Fitting a nanobody to a bacterial arylamine N-acetyltransferase

This site on the arylamine N-acetyltransferase from Flavobacteriales bacterium mixes acidic, basic and nonpolar side chains. A binder has to cover the greasy surfaces while leaving each charged group either a partner or access to water. The structures and outcomes here are all computed, and no experiment supports these judgments of interface quality.

Target: MDIRHYLERIGSRGTDQPDLEGLVRLHRSHLMAVPFENLHIRARIPIELDVERLFDKVVRQRRGGFCYELNGLFAELLEHLGYRLARVQGQVYEQRRQRYGPPFDHMALLVDVGEERYLVDVGFGDLFMSPLPLRVDEPLDDGGRTFRIIHDGSGQLVLKRSNGRSDVPVYRFSTDDHPFADFAPMCRHHQTSPHSHFTQRTVVSMALPDGRVTLTQRRTIITRNGSREERSHDETGFREALWAHFGMTVPEAFH

Starting nanobody: QVQLVESGGGLVQAGGSLRLSCAASGFDIGFYKVWWYRQAPGKEREWVAAIDAGGGRTWYADSVKGRFTISRDNAKNTVYLQMNSLKPEDTAVYYCNVEVYYGPILEASYWGQGTQVTVSA

Structure prediction before any mutation:
């Protein structure tokens, strides 16, 4: 894997040692450069969890991806930079259904730095910007947002978002390391099942220094430092917004 | 069932004040970012104010900055919009909105019925 090209893709310098400063910088840079997007799924172009193919898509073609692609590729970058990590499975909490999804519904990383482990996630979409220390039952601040990691009584951990009075689950996860290939069946499920959120709706989303830009098939939403802009569009407007905000064009089979 | 109910609208003279409420039922509003929108007759719906899930960060449209204040009371499952120094151009139906996400995907968007604010010269 061409590490220099990957670092250029995310607009970040490398790190001489696998330290926390480097991890924080790489994590934030990745989130602000590489969008979460499901255009291949919507175009019915197969996604394979092959590092060289993912590198070509995300780095050379300057696309994004969803959780398996983004965290899978980021894990390779971090390992080449000398970080030790585990690939962990997660189960996303569905607010409307008030239940967790199946095992391997999500992929995140646990990265060792010094004597601490950090939860790393560049593939969830809109979540934490900086790695979260794996400190159970403590408030974890991330740029004015508060998270908490707790035991769920079954030996798993739950990432929660706090509102200052109570917490809401985001996903639960185990700390067991899994080979990247273990995520392939669920990755395939999310590409094909009519019950998966990813086959039903188009999304392209990326963090900005002071907000976020999100594109759906019918709307562009930009949040910034104290403002929200919302613009409706048709198919032509979607393609124009995709280029203007992400520098991307639709895949040929996209519809 | 998820519901949002706006209240507190009415008729007020320019320079006056009103406090709007957005009461939630069927879910805990404290876990969601809440937006206030308004729509004047014959115009597009426009964003007014927002408050994050934790209540620590607030955002305002330029047209209302310094005059409007958004706040939340999670114990009452309610978000407020305090509107001071009202102008005739603030006349609109005011709506609160909550968006529910699955990752970055907008899964659902909940709107209240709206509350009318009329500001007379």
């Amino acid at each position: 894997m061409d590490i220099r090209h990957y670092l250029e893709r995310i607009g970040s310098r490398g790190t001489d040692q696998p330290d926390l400063e480097g991890l924080v910088r790489l994590h934030r840079s990745h989130l602000m450069a590489v969008p979460f997007e499901n255009l291949h799924i919507r175009a019915r172009i197969p996604i394979e969890l092959d590092v060289e193919r993912l590198f070509d898509k995300v780095v050379r073609q300057r696309r994004g991806g969803f959780c398996y692609e983004l965290n899978g590729l980021f894990a390779e970058l971090l390992e080449h930079l000398g970080y030790r990590l585990a690939r962990v499975q997660g189960q996303v909490y569905e607010q409307r259904r008030q239940r967790y999804g199946p095992p391997f519904d999500h992929m995140a990383l646990l990265v060792d730095v010094g004597e601490e482990r950090y939860l790393v996630d560049v593939g969830f979409g809109d979540l934490f910007m900086s790695p979260l220390p794996l400190r159970v039952d403590e408030p974890l601040d991330d740029g004015g947002r508060t998270f908490r990691i707790i035991h769920d009584g079954s030996g798993q951990l739950v990432l929660k978002r706090s509102n200052g009075r109570s917490d809401v689950p985001v996903y639960r996860f185990s700390t067991d390391d899994h080979p990247f290939a273990d995520f392939a069946p669920m990755c395939r499920h999310h590409q094909t099942s009519p019950h998966s959120h990813f086959t039903q709706r188009t999304v392209v989303s990326m963090a900005l220094p002071d907000g976020r830009v999100t594109l759906t098939q019918r709307r562009t939403i930009i949040t910034r430092n104290g403002s929200r802009e919302e613009r409706s569009h048709d198919e032509t407007g979607f393609r124009e917004a995709l280029w203007a905000h992400f520098g991307m064009t639709v895949p040929e089979a996209f519809h | 069932q998820v519901q949002l109910v706006e209240s507190g609208g009415g008729l007020v003279q320019a320079g006056g004040s009103l406090r709007l409420s957005c009461a939630a039922s069927g879910f805990d509003i404290g876990f969601y970012k809440v937006w206030w929108y308004r729509q004047a007759p014959g115009k597009e719906r426009e964003w007014v104010a927002a408050i994050d899930a934790g209540g620590g960060r607030t955002w305002y449209a330029d047209s209302v900055k310094g005059r409007f204040t958004i706040s939340r009371d999670n114990a009452k499952n309610t978000v407020y919009l305090q509107m001071n120094s009202l102008k005739p151009e603030d006349t609109a139906v005011y709506y609160c909105n909550v968006e529910v996400y699955y990752g970055p995907i907008l899964e659902a968007s909940y709107w209240g019925q709206g509350t009318q604010v009329t500001v007379s010269a």

Numbering runs sequentially along each chain, without an antibody scheme. Each trial modifies the incumbent, meaning the best design so far.

The first trial makes two CDR3 substitutions, E99L and S109N. Binder E99 forms a salt bridge with target R228, while S109 has no lasting contact. The pair is predicted to be advantageous and is carried forward. The pose shifts, with L99 and binder Y37 lying against R228 and N109 grazing target R219. Packing around the arginine may compensate for the lost salt bridge, but neither substitution can be credited alone.

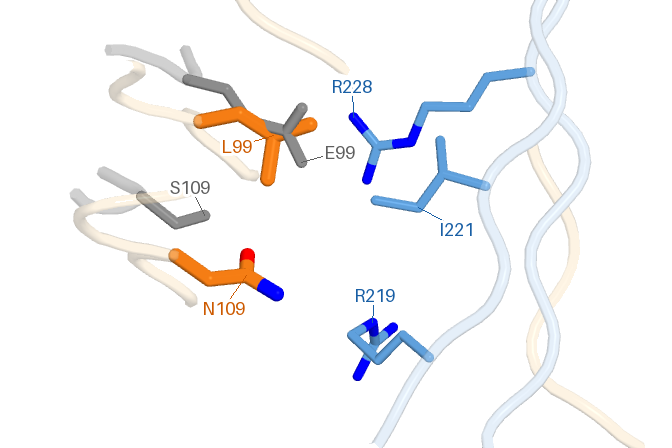
E99L and S109N with target R219, I221 and R228, showing old side chains in gray, new ones in orange and target residues in blue. The close-ups each come from a single predicted structure, whose polar contacts are dashed; the description keeps to bonds found in a majority of the models.

Next comes Y32S in CDR1, where the tyrosine only brushes target Q95 and R96. The substitution is expected to hurt. Serine finds no steady partner, and the salt bridge from binder D28 to target R165 disappears, so the ring may help position its loop.

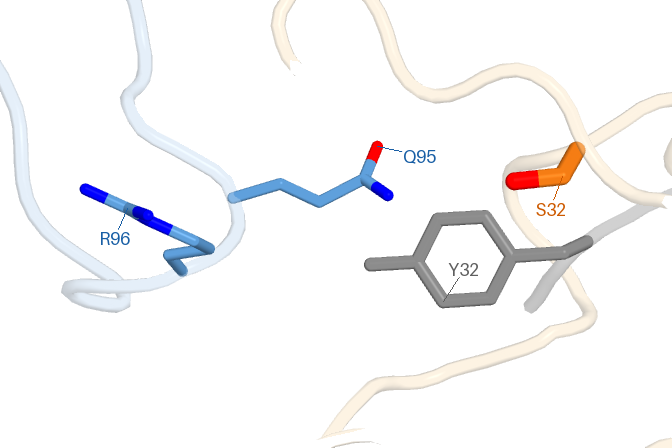
Y32S with target Q95 and R96.

L106F enlarges a CDR3 leucine that rests on target T216. The prediction is severe damage. Phenylalanine reaches target H197, F198, R201 and V203, but the pose moves and binder Y37 loses its hold on target R228. Accommodating the ring seems to cost contacts elsewhere.

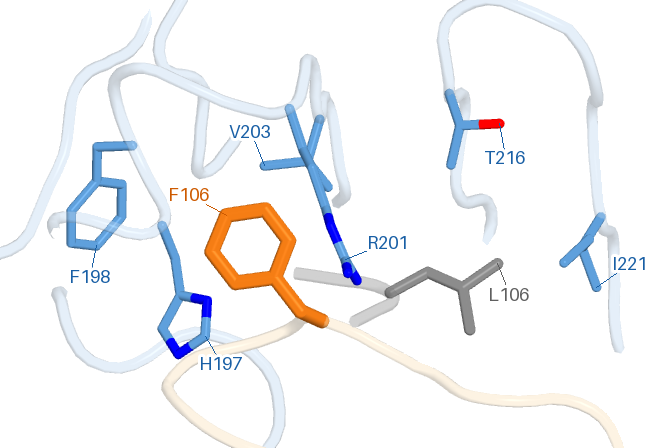
L106F with target H197, F198, R201, V203 and T216.

Y102R and L106G are tried together in CDR3. Binder Y102 lies against target V92, E94 and H197 and hydrogen-bonds to D105, while L106 meets target T216. This combination is predicted to be very damaging. No reliable pose emerges, so there are no new contacts to interpret. Losing both packing side chains while adding a flexible glycine might unsettle the loop.

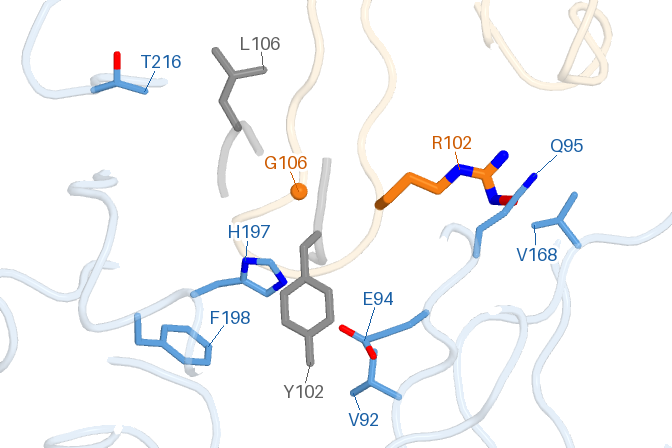
Y102R and L106G with target V92, E94, H197 and T216.

G103R puts a long, positive side chain on a CDR3 glycine that just reaches target F124. It is expected to help and joins the incumbent. Arginine lies against target V92, F124 and F198, forms a salt bridge with target D105 and hydrogen-bonds to its backbone, while binder Y102 gives up its own bond to D105. Arginine probably fits because its hydrocarbon stem suits the nonpolar neighbors and its charged tip suits the aspartate.

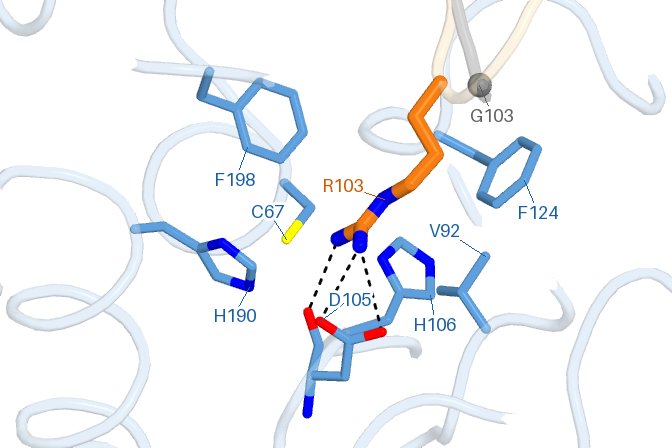
G103R with target V92, D105, F124 and F198.

The following trial combines N97T and R103E in CDR3. Binder N97 hydrogen-bonds to target R228, and R103 holds D105 and its nonpolar surroundings. Together they are predicted to be damaging. In a shifted pose, T97 still bonds to R228, while E103 sits against target E94 and bonds to H197. Reversing the charge that paired with D105 is the likelier cause, although it is not tested alone.

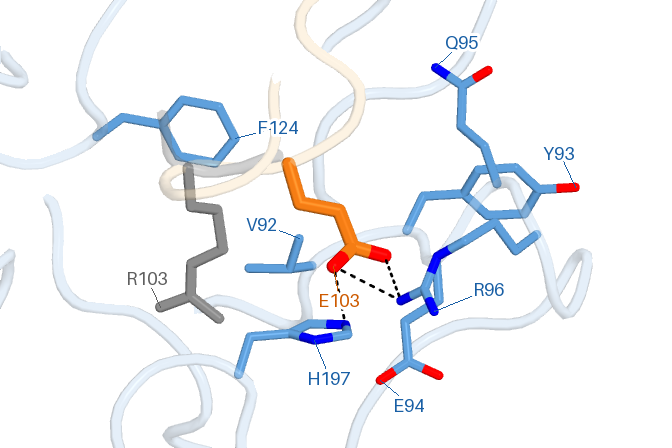
R103E with target V92, E94, F124 and H197.

I105L moves a branch on a CDR3 side chain nestled against target H197, F198, R201 and V203. It is expected to hurt. Leucine touches the same residues, so the contacts do not explain the result. Its different shape may simply fit less well.

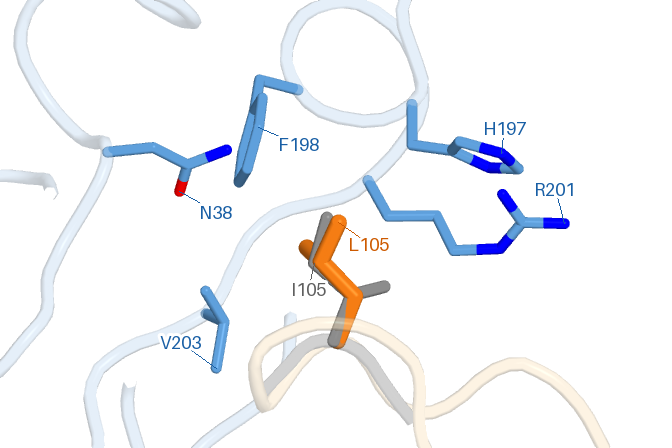
I105L with target H197, F198, R201 and V203.

A50Y in CDR2 comes with Y102V in CDR3. The alanine touches target G226, and the existing tyrosine covers target V92, E94 and H197. Heavy damage is predicted. Y50 still meets G226, but V102 retains only H197, and binder E107 loses its salt bridge to target R96. Valine may be too short to replace the ring, though added bulk at position 50 could also contribute.

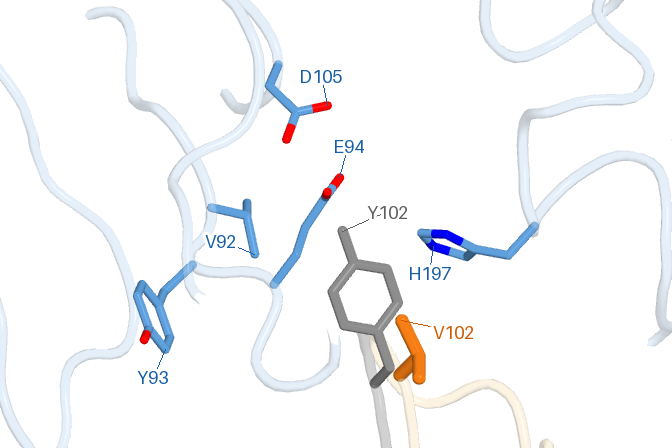
Y102V with target V92, E94 and H197.

L106D introduces an acid where the binder's leucine contacts target T216 and bonds through its backbone to target R201. This is expected to hurt badly. Aspartate only skims target H197 and R201, and binder Y102 loses its packing. Since phenylalanine also fares poorly here, a moderately sized aliphatic side chain may be what keeps CDR3 seated.

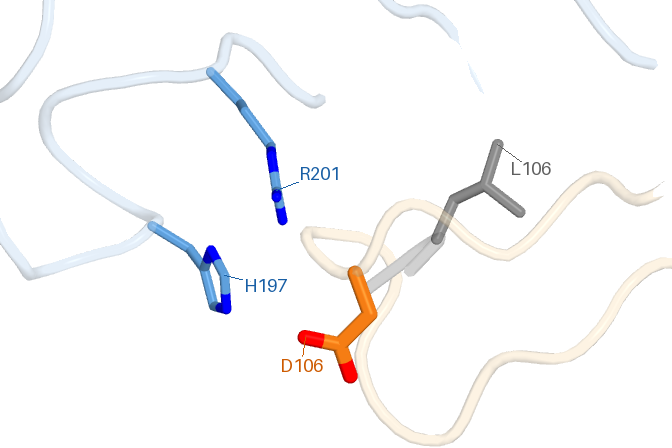
L106D with target H197 and R201, the old binder overlaid on the new pose.

In CDR1, F31K replaces a ring spread across target N163, S166, D167 and V168. The substitution is predicted to be strongly damaging. Lysine keeps only V168 and forms no salt bridge with D167. In this background, a flexible charged chain seems a poor replacement for the ring's broad surface.

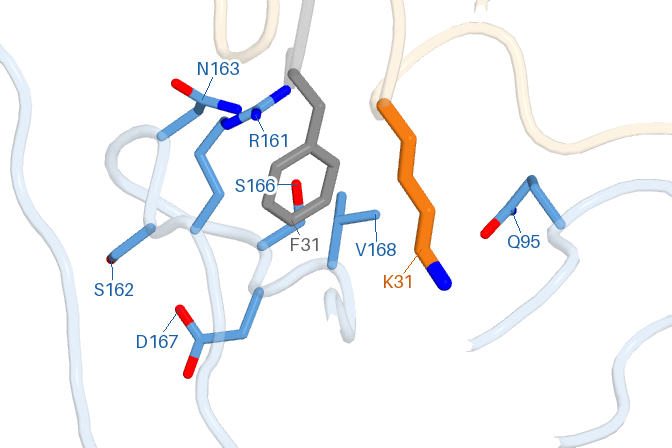
F31K with target N163, S166, D167 and V168.

Y101R changes a CDR3 tyrosine that makes only glancing contact with target T214 and I221. It is expected to hurt a great deal. Arginine gains a hydrogen bond to T214, so the contacts leave the penalty unexplained. A lightly engaged residue is not necessarily free to change.

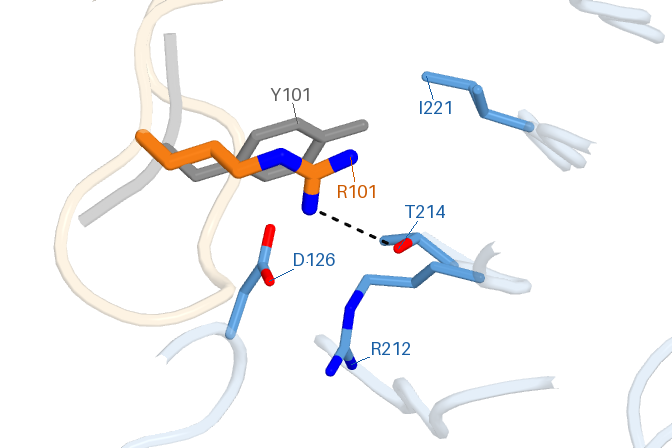
Y101R with target D126, R212, T214 and I221.

F31K then returns alongside P104A in CDR3. Binder F31 covers target N163 and S166 through V168, and the proline sits against target F36, G125 and S205. The pair is predicted to be tolerated, roughly matching the incumbent, which stays. K31 again keeps only V168, A104 retains F36 and G125, and binder R103 gains packing with target F36 and a hydrogen bond to target H106. Comparison with F31K alone suggests that P104A compensates, perhaps by letting the loop adjust around R103. Its effect with F31 intact is untested.

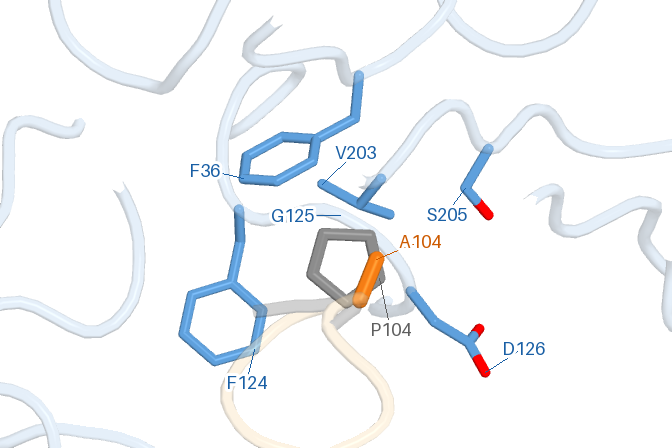
P104A with target F36, G125 and S205.

Another trial pairs W35V in CDR1 with E107V in CDR3. The tryptophan bonds to the backbone of target G226 and leans on R228. The glutamate, though close to the like charge of target E94, pairs with R96 and hydrogen-bonds to H197 and, through its backbone, R201. These substitutions are predicted to be highly damaging. The model yields no dependable pose, plausibly because separate parts of the interface lose polar anchors at once.

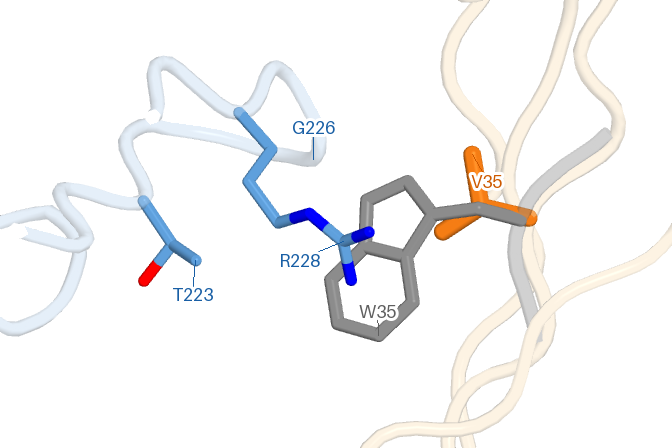
W35V with target T223, G226 and R228, the variant overlaid on the earlier design's pose.

F31I offers a branched aliphatic side chain in place of the binder's ring on target N163, S166, D167 and V168. It is expected to make little difference, and the incumbent is retained. Isoleucine touches target Q95 and V168. It sheds the same ring contacts as lysine, so nonpolar character may matter more than coverage, at least while binder P104 is present.

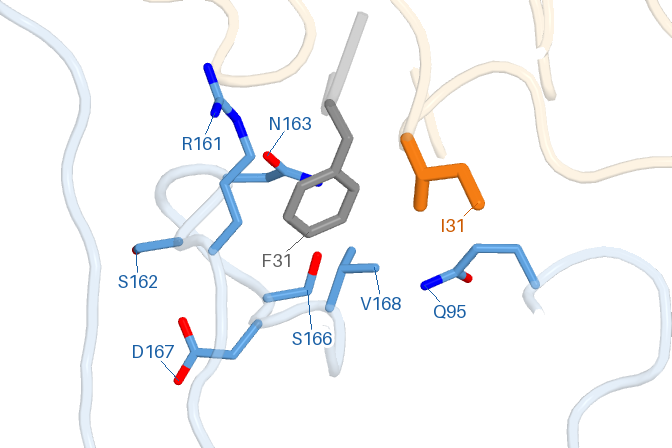
F31I with target Q95, N163, S166, D167 and V168.

G55L adds a side chain at a CDR2 position with no persistent target contact. It is predicted to be advantageous and is kept. L55 rests on target G144, their backbones form a hydrogen bond, and binder F31 gains a backbone hydrogen bond to target R161. The benefit probably comes from extending the interface onto a target loop whose glycine allows close approach.

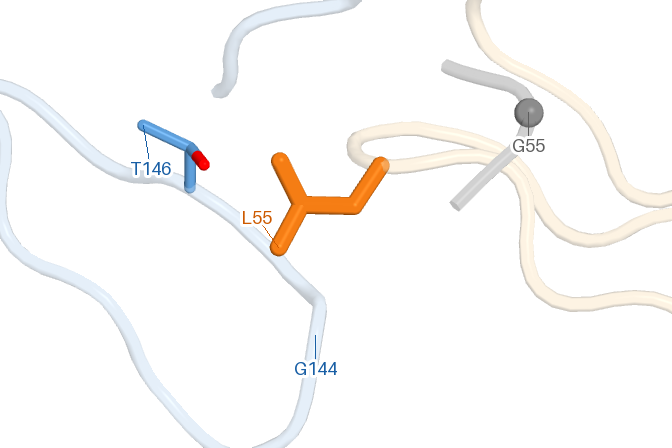
G55L with target G144 and T146, the old binder overlaid on the new pose.

The best design overall carries G55L, E99L, G103R and S109N. It is predicted to be far better than the start, with a confidently modelled interface.

Final nanobody: QVQLVESGGGLVQAGGSLRLSCAASGFDIGFYKVWWYRQAPGKEREWVAAIDAGLGRTWYADSVKGRFTISRDNAKNTVYLQMNSLKPEDTAVYYCNVLVYYRPILEANYWGQGTQVTVSA

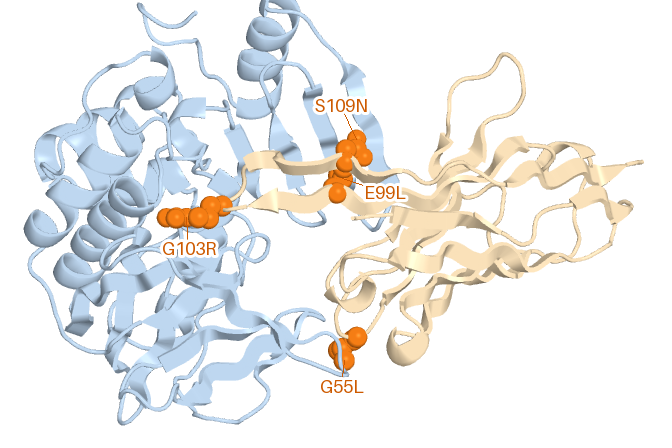
The final complex, with the target in pale blue, the binder in pale orange and side chains that differ from the start as orange spheres.

The predictions favor a CDR3 with arginine at 103, pairing with target D105 amid nonpolar residues. Around it they favor binder tyrosines at 101 and 102, isoleucine at 105 against target H197, F198, R201 and V203, and leucine at 106 on target T216. Target R228 is modelled as held by uncharged binder residues, W35, Y37, N97 and L99, so it need not have an acidic partner. Elsewhere on the binder, the preferences are phenylalanine or isoleucine at 31, tyrosine at 32 and leucine at 55.

They disfavor phenylalanine or aspartate at 106, leucine at 105, arginine at 101, serine at 32, and lysine at 31 unless P104A accompanies it. An acid at 103, loss of the ring at 102, and valines at 35 and 107 also look risky, though that evidence comes only from paired substitutions.